Engineer: The target is an HTH tetR-type domain-containing protein from Actinomycetes.

Its sequence: MEARTESVRRPGRPGAGTPAVPGEESILQRGLEAFAELGYDRASARELARRLGVSHNFINDRYGSKAAFWRAVMDHALGPRPEDLPERDPAVDDADLLRQTIAGFYRAAADTPLIGRILVDESSRDTERLDYLYERHIVPTLQLMAPSIERLIACGRMAPVPMDVLFFAVVPPVAGMIDGPLARRLGRPEPASPRQLADTAEALATLVVNGLLATGGQKGR

The starting nanobody, numbered sequentially: QVQLAESGGGLVQPGGSLRLSCSASGGNFRFLLMGWYRQAPGKQRELVASIGNFLSPDTNYADSVKGRFTISRDNVEKRVYLEMNNLKPEDTAVYYCNARSVRKDYWGQGTQVTVSS

Backbone model:
């Protein structure tokens, strides 16, 4: 049976003649970039299909809806959901464990800066997408820290803080891990080495944890 | 996405005690507002007790149970408890475990508590 596209698909000249479906990782990454650049509403099904290199029906056929595709993109970018925490090592101080956890979060966030952009954009919109990010990303991120925080509060080394205060103290400093024009104006080397980014993560985490610990055991402050 | 299962109900004499337990799966338990509600025949479901998340674990009680019932939670085992003491016939109801996230309520199937001589 002769291929109807033989004249379109010339063996020595690769082009867009063969609509090979890109791998799912590539599709999800391109979706992430589109949503971060355009926002959810401006990322129409037609515009997404164009950026993905797929037919205009692909998203509905493969994912069922733009909303389902958006969730799949977020799941890809956020990675595996934490299921269980490691057993506590009682030899490790809880403040040190908290610092290590926060610094690890900052280092990981440096590899996924588009997630921070989407979170900022979605945080001002009262949507089911924000509900998803809250349950899928925000709460699990705080859950990594919660056992250490709970123990520090129980022993008086940290005062209880409202959840919104905790979130806005701990998570937004991740913006300092973004390598870009503001960081350069603030004196960060160009390019920042992996060691310099690790040192930044540790410095930010130390400032945050010291601030949290200042709420506990204060004597007449 | 949060699933709740109650246990510990039963038949008890007036003045007796029971301990209700609710196990939770799914979701991030530490961040949920947890509570116990009850519904007697012919009446509306009413809040019995609630306990806040791990950062704000304040408890609240209905006036009719204050001093007799105690709510508590175990964030490691993902359980919430209702210790019921000095039970009265008017405490007879189906007791429901509740979990609340921002916009969603989750309910268990309920456990019967019957207080009679």
């Amino acid at each position: 049976m002769e291929a109807r596209t033989e004249s379109v698909r010339r063996p020595g000249r690769p082009g867009a003649g063969t609509p090979a479906v890109p791998g799912e990782e590539s599709i999800l990454q391109r979706g992430l970039e589109a949503f971060a650049e355009l926002g959810y509403d401006r990322a129409s099904a037609r515009e997404l299909a164009r950026r993905l290199g797929v037919s205009h029906n692909f998203i509905n056929d493969r994912y069922g809806s733009k909303a389902a595709f958006w969730r799949a993109v977020m799941d890809h970018a956020l990675g595996p959901r934490p299921e269980d925490l490691p057993e506590r090592d009682p030899a490790v101080d809880d403040a040190d464990l908290l610092r290590q956890t926060i610094a690890g979060f900052y280092r990981a966030a440096a590899d996924t800066p588009l997630i921070g952009r989407i979170l900022v954009d979605e945080s001002s919109r009262d949507t089911e997408r924000l509900d998803y990010l809250y349950e899928r990303h925000i709460v699990p991120t705080l859950q990594l820290m919660a056992p250490s925080i709970e123990r520090l509060i129980a022993c008086g080394r940290m005062a209880p803080v409202p959840m919104d205060v905790l979130f806005f103290a701990v998570v937004p400093p991740v913006a300092g891990m973004i390598d870009g024009p503001l960081a350069r104006r603030l004196g960060r080397p160009e390019p920042a080495s992996p060691r310099q980014l690790a040192d930044t993560a540790e410095a930010l985490a130390t400032l945050v944890v010291n601030g949290l610990l200042a709420t506990g055991g204060q004597k007449g402050r | 996405q949060v699933q709740l299962a109650e246990s510990g109900g039963g038949l008890v004499q007036p003045g007796g005690s029971l301990r209700l337990s609710c196990s939770a799966s799914g979701g991030n338990f530490r961040f949920l507002l947890m509570g116990w509600y009850r519904q007697a025949p012919g009446k509306q479901r009413e809040l019995v007790a609630s306990i806040g998340n791990f950062l704000s674990p304040d408890t609240n009680y209905a006036d009719s149970v204050k001093g007799r019932f105690t709510i508590s939670r175990d964030n490691v085992e993902k359980r919430v408890y209702l210790e019921m003491n000095n039970l009265k016939p008017e405490d007879t109801a189906v007791y429901y475990c509740n979990a609340r996230s921002v916009r969603k309520d989750y309910w268990g199937q309920g456990t019967q508590v019957t207080v009679s001589s």

Analyst: Every structure, and every gain, loss or neutral effect, is computed rather than measured.

Engineer: Would R30→Y in the binder's CDR1 be worth keeping?

Analyst: Yes, predicted binding improves. Arginine makes a salt bridge with the target's E150. Tyrosine hydrogen-bonds there instead and packs against L85, Q143, A146 and P147, so broader coverage probably explains the gain. The binder's N28 and F29 backbone also gain hydrogen bonds to the target's Q143, although its F31 and N53 lose some packing. This mutant becomes the reference.

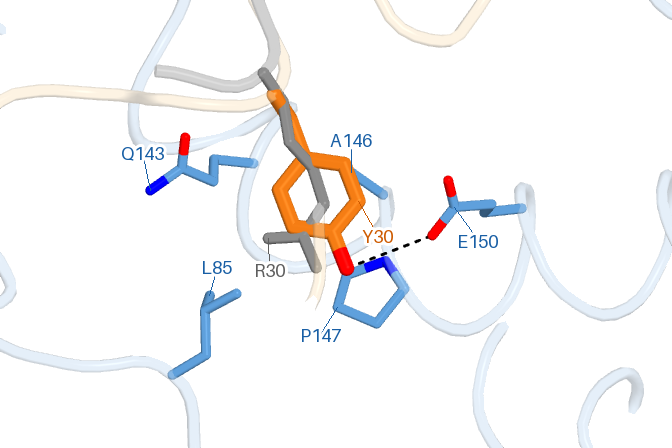
R30→Y beside the target's Q143, A146, P147 and E150, with the old side chain gray, the new one orange and target residues blue. These views use one predicted model apiece and draw its polar contacts as dashes; only those that persist from model to model count as bonds in the text.

Engineer: How does N28→H with F29→V, both in CDR1, compare with the reference?

Analyst: It falls far short in predicted affinity, with no reliable binding arrangement. In the reference, both residues hydrogen-bond to the target's Q143, and N28 also rests against V139 and P140. Either substitution could disturb that fit.

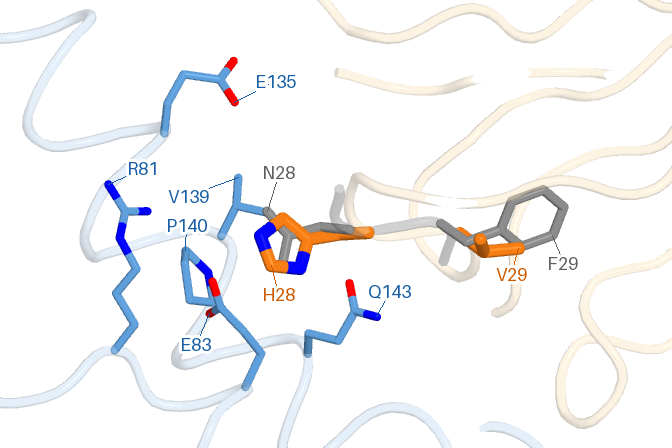
N28→H and F29→V near the target's V139, P140 and Q143.

Engineer: Is complex formation favoured or disfavoured by F29→Q alone?

Analyst: Strongly disfavoured in the prediction, leaving the placement uncertain. F29 meets the target's Q143 only through its backbone, so contacts don't explain this. The ring may support the loop's shape.

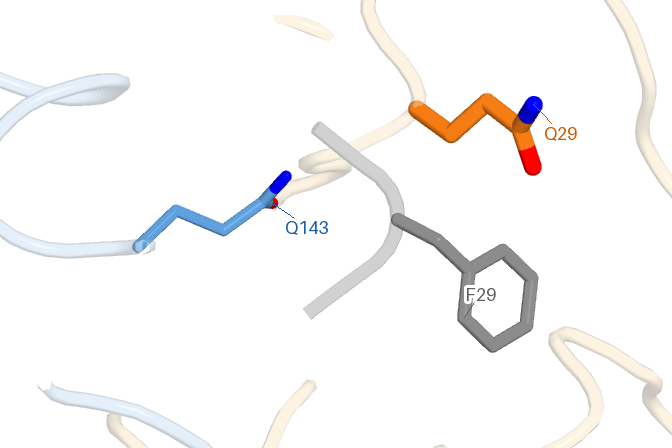
F29→Q laid onto the earlier design's pose, with the target's Q143.

Engineer: Is the CDR1 pair G27→N and N28→L tolerated without loss of affinity?

Analyst: No, predicted affinity drops. Glycine only grazes the target's Q143, whereas N27 hydrogen-bonds to it and to the P82 backbone, and lies against P140. L28 keeps the target's V139 and P140 but holds Q143 only by a backbone hydrogen bond. Losing glycine's flexibility or asparagine's polar side chain may outweigh the additions.

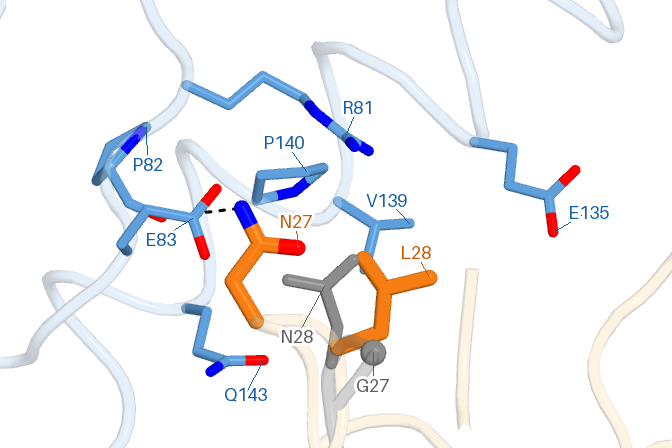
G27→N and N28→L near the target's P82, V139, P140 and Q143.

Engineer: Should F31→D, L55→I and R103→P together count as a gain of binding?

Analyst: No, the predicted loss is large, and no convincing complex emerges. In the reference, CDR1's F31 covers the target's V139, L142, Q143 and M163, CDR2's L55 meets M163 and L166, and CDR3's R103 pairs with D131. Aspartate brings charge to a greasy patch and proline cannot form that salt bridge, but the blame can't be divided.

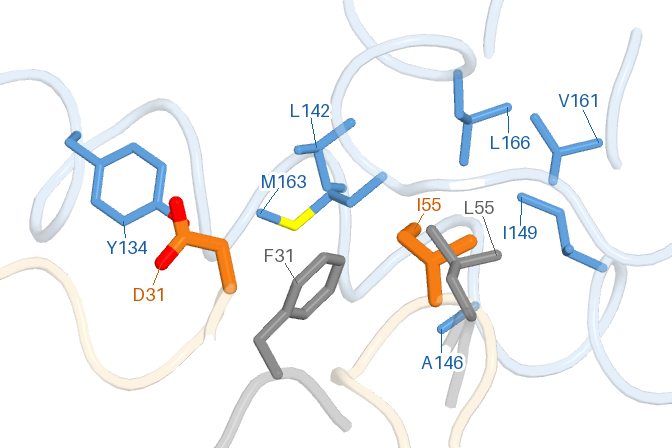
F31→D and L55→I near the target's L142, M163 and L166.

Engineer: Would N28→L with F31→L be worth adopting?

Analyst: No, predicted binding declines sharply, without a dependable pose. Leucine may fill the target's V139, L142 and M163 patch less well than phenylalanine. However, L28 also appeared in an earlier losing mutant, so F31→L isn't isolated.

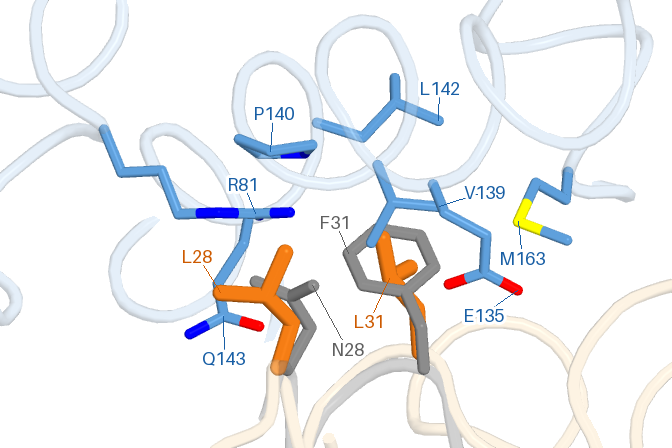
N28→L and F31→L near the target's V139, L142, Q143 and M163.

Engineer: How does L55→E with CDR3's V102→A compare?

Analyst: It is predicted to fall far below the reference, with no settled position on the target. Glutamate puts a charge where leucine met the target's hydrophobic M163 and L166, while alanine offers Y134 less surface than valine did. Both plausibly cost packing.

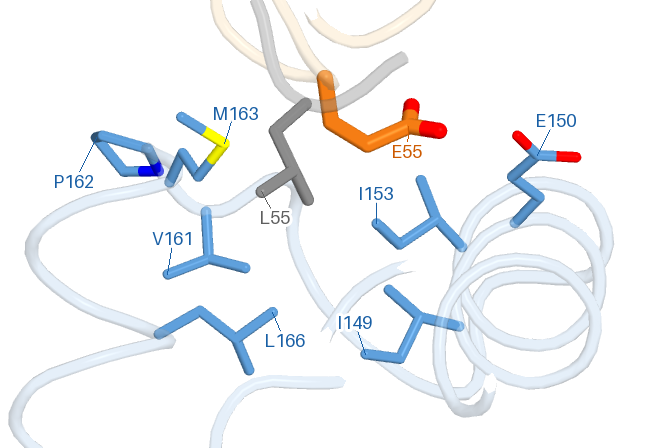
L55→E near the target's V161, M163 and L166.

Engineer: Do N28→Y and V102→L favour the complex?

Analyst: They do, by prediction. Y28 keeps asparagine's packing on the target's V139, P140 and Q143, adds R81, and hydrogen-bonds to the P82 backbone instead of Q143. L102 extends beyond the target's Y134 to D131 and E135. Both larger side chains seem to fill available room, though their shares are unknown. The pair joins the reference.

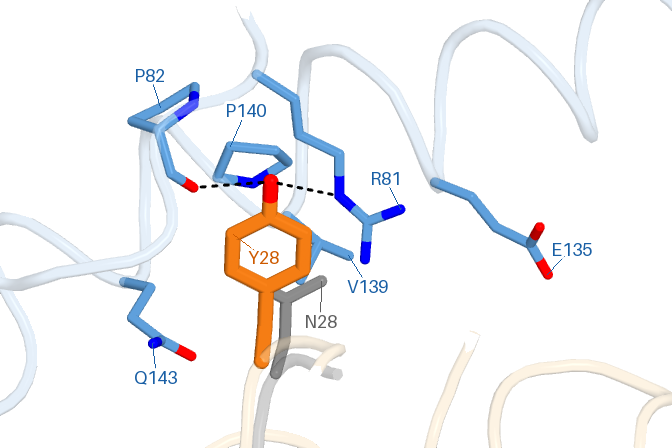
N28→Y near the target's R81, P82, V139, P140 and Q143.

Engineer: Are Y30→S and L55→M tolerated together?

Analyst: No, much predicted affinity is lost, and the pose becomes unreliable. Serine is probably too small to span the target's Q143, A146, P147 and E150 as tyrosine does. Methionine keeps position 55 hydrophobic, but its own effect is unknown.

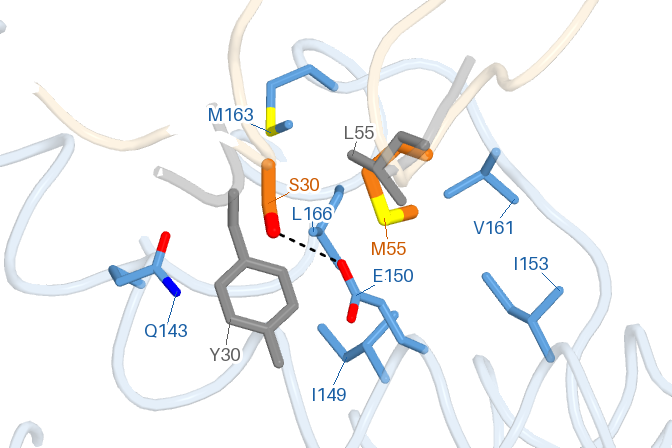
Y30→S and L55→M near the target's Q143, E150, M163 and L166.

Engineer: Is G27→L with L55→I a gain-of-binding mutant?

Analyst: No, it is expected to bind less well. L27 finds no lasting contact where glycine brushed the target's Q143. I55 retains the target's M163 and L166 and adds P162, while the binder's F54 gains M163. Contacts don't explain the decline, though both mutants replacing G27 have lost ground.

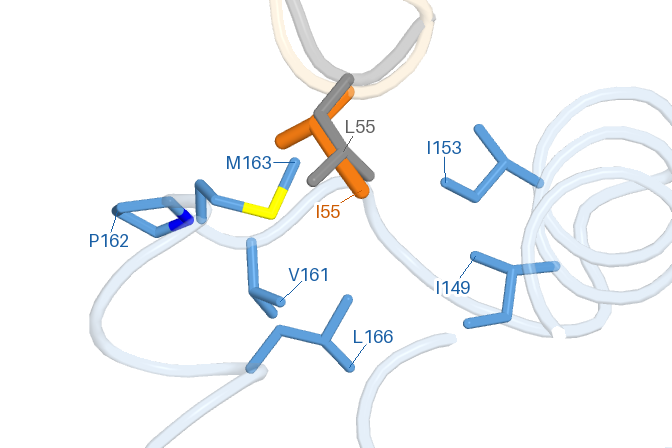
L55→I near the target's P162, M163 and L166.

Engineer: Would F54→L, L55→I and R103→K be worth keeping?

Analyst: No, computed binding declines steeply. In CDR2, L54 keeps the target's A146 but loses I149 and E150, and I55 keeps M163 but loses L166. K103, though still positive, gives up the salt bridge to the target's D131. The binder's Y28 gains a hydrogen bond to the target's E83, apparently too little to compensate.

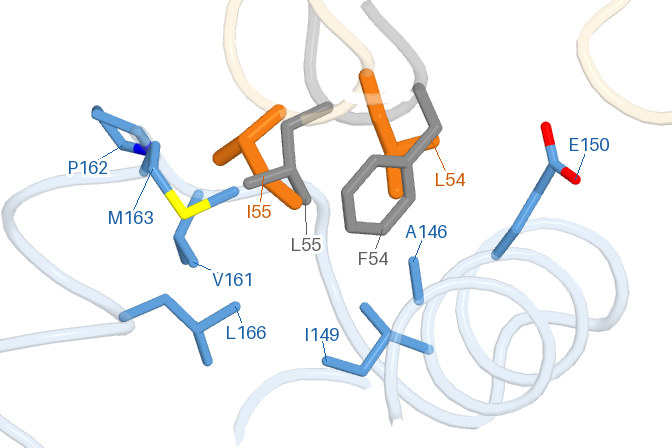
F54→L and L55→I near the target's A146, I149, M163 and L166.

Engineer: How does Y30→K compare with the reference?

Analyst: It falls far short in the prediction, yielding no trustworthy complex. Lysine could in principle pair with the target's E150, as arginine did, so positive charge seems insufficient. It lacks the flat group that tyrosine and arginine both offer.

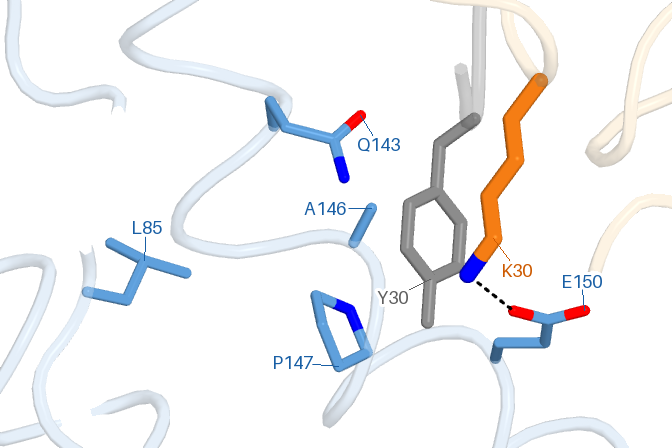
Y30→K near the target's Q143, A146, P147 and E150.

Engineer: Does Y30→I favour or disfavour the complex?

Analyst: It is predicted to disfavour it strongly, with the docking unresolved. Isoleucine is short and branched, so it probably cannot match tyrosine's coverage from the target's Q143 to E150, and it has no polar tip.

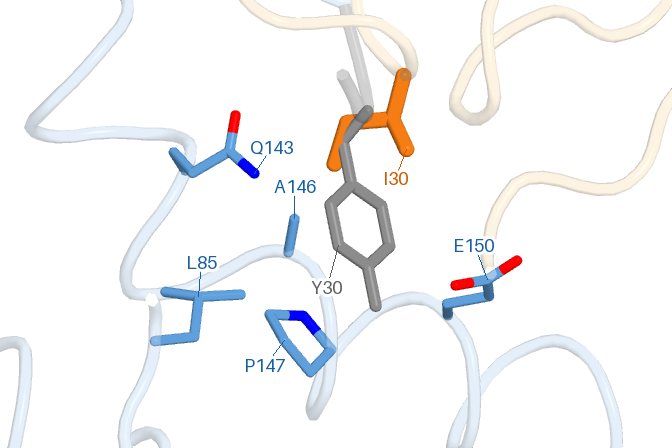
Y30→I near the target's Q143, A146, P147 and E150.

Engineer: Are G26→R in CDR1, Y28→I and F54→L tolerated together?

Analyst: No, predicted affinity falls heavily, and no credible pose remains. G26 has no persistent target contact, but the other substitutions remove the rings lying against the target's V139 and P140, and against A146 and I149. Lost packing or an altered loop could be responsible.

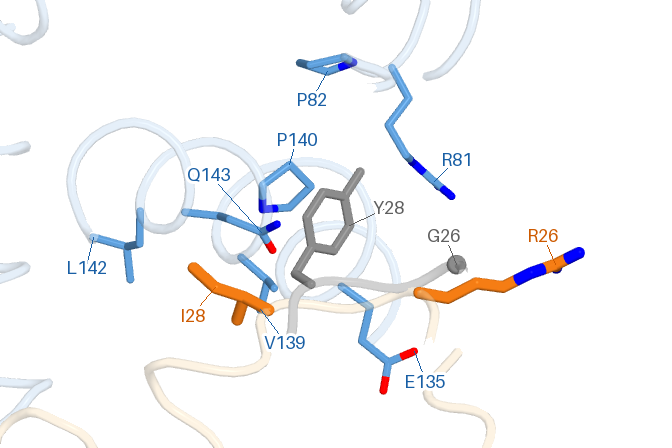
G26→R and Y28→I near the target's R81, P82, V139 and P140.

Engineer: Should Y30→R with CDR2's N53→A count as a gain?

Analyst: Yes, it gains predicted binding. R30 gives up the target's Q143 and A146, keeps P147 and restores the E150 salt bridge. A53 drops asparagine's marginal contact with the target's M163, while the binder's F54 gains M163 and L166, and its L55 gains V161. Since arginine trailed tyrosine earlier, alanine may be letting CDR2 settle closer, but it isn't tested alone. Both enter the reference.

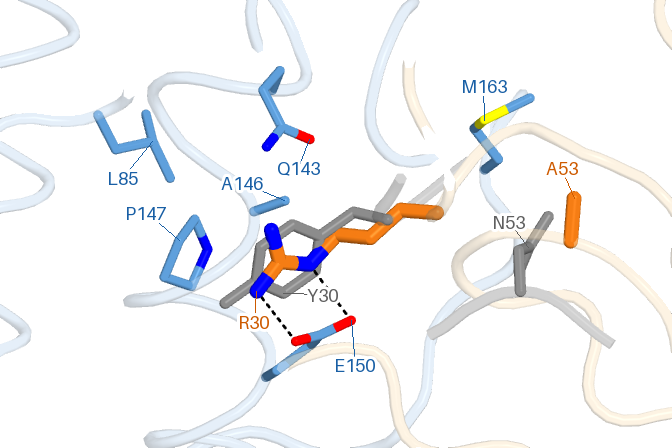
Y30→R and N53→A near the target's P147, E150 and M163.

Engineer: Would R30→Y, CDR2's S56→N and CDR3's S101→R be worth adopting?

Analyst: Yes, predicted binding improves, and all are kept. Y30 regains the target's Q143 and A146 and hydrogen-bonds to E150. N56 skims the target's P162 and M163, where serine had no steady contact. R101 replaces serine's hydrogen bond to the target's E135 with a salt bridge and lies along Y134 and V139. The binder's Y28 gains E83 and its F31 gains A146, while F54 loses L166 and L55 loses V161. Y30 and R101 look the likeliest contributors, though neither is isolated here.

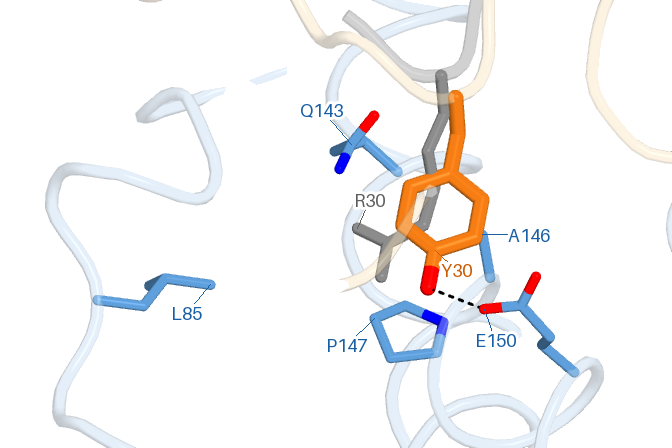
R30→Y near the target's Q143, A146, P147 and E150.

Engineer: Which design is best overall?

Analyst: That last mutant, carrying N28→Y, R30→Y, N53→A, S56→N, S101→R and V102→L. It has a confidently modelled interface and is predicted to bind far better than the start.

Its sequence: QVQLAESGGGLVQPGGSLRLSCSASGGYFYFLLMGWYRQAPGKQRELVASIGAFLNPDTNYADSVKGRFTISRDNVEKRVYLEMNNLKPEDTAVYYCNARRLRKDYWGQGTQVTVSS

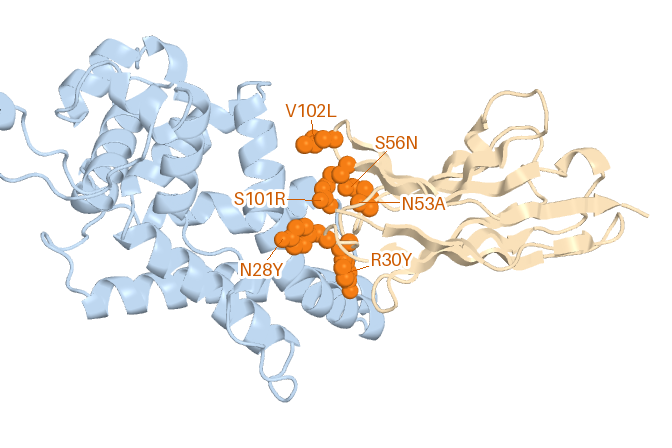
The final complex, with the target pale blue, the binder pale orange and side chains that differ from the start as orange spheres.

Engineer: What does this target want from a binder?

Analyst: The predictions favour aromatic rings along the target's V139 to E150 stretch: the binder's Y28 over V139 and P140, Y30 over A146 and P147, F31 at L142 and M163, and F54 at I149. They also favour leucine at binder positions 55 and 102, against the target's M163 and L166, and its Y134, respectively. The target's acidic residues take polar partners: R101 for E135, R103 for D131, Y28 for E83, and Y30 and framework N75 for E150.

Arginine is a workable alternative at binder position 30, but the predictions argue against lysine or isoleucine there, and against glutamine at 29. Less certainly, because those substitutions came in groups, they discourage replacing G27, L55 or R103, shrinking the aromatic side chains, or putting acidic residues against the hydrophobic patch around the target's M163.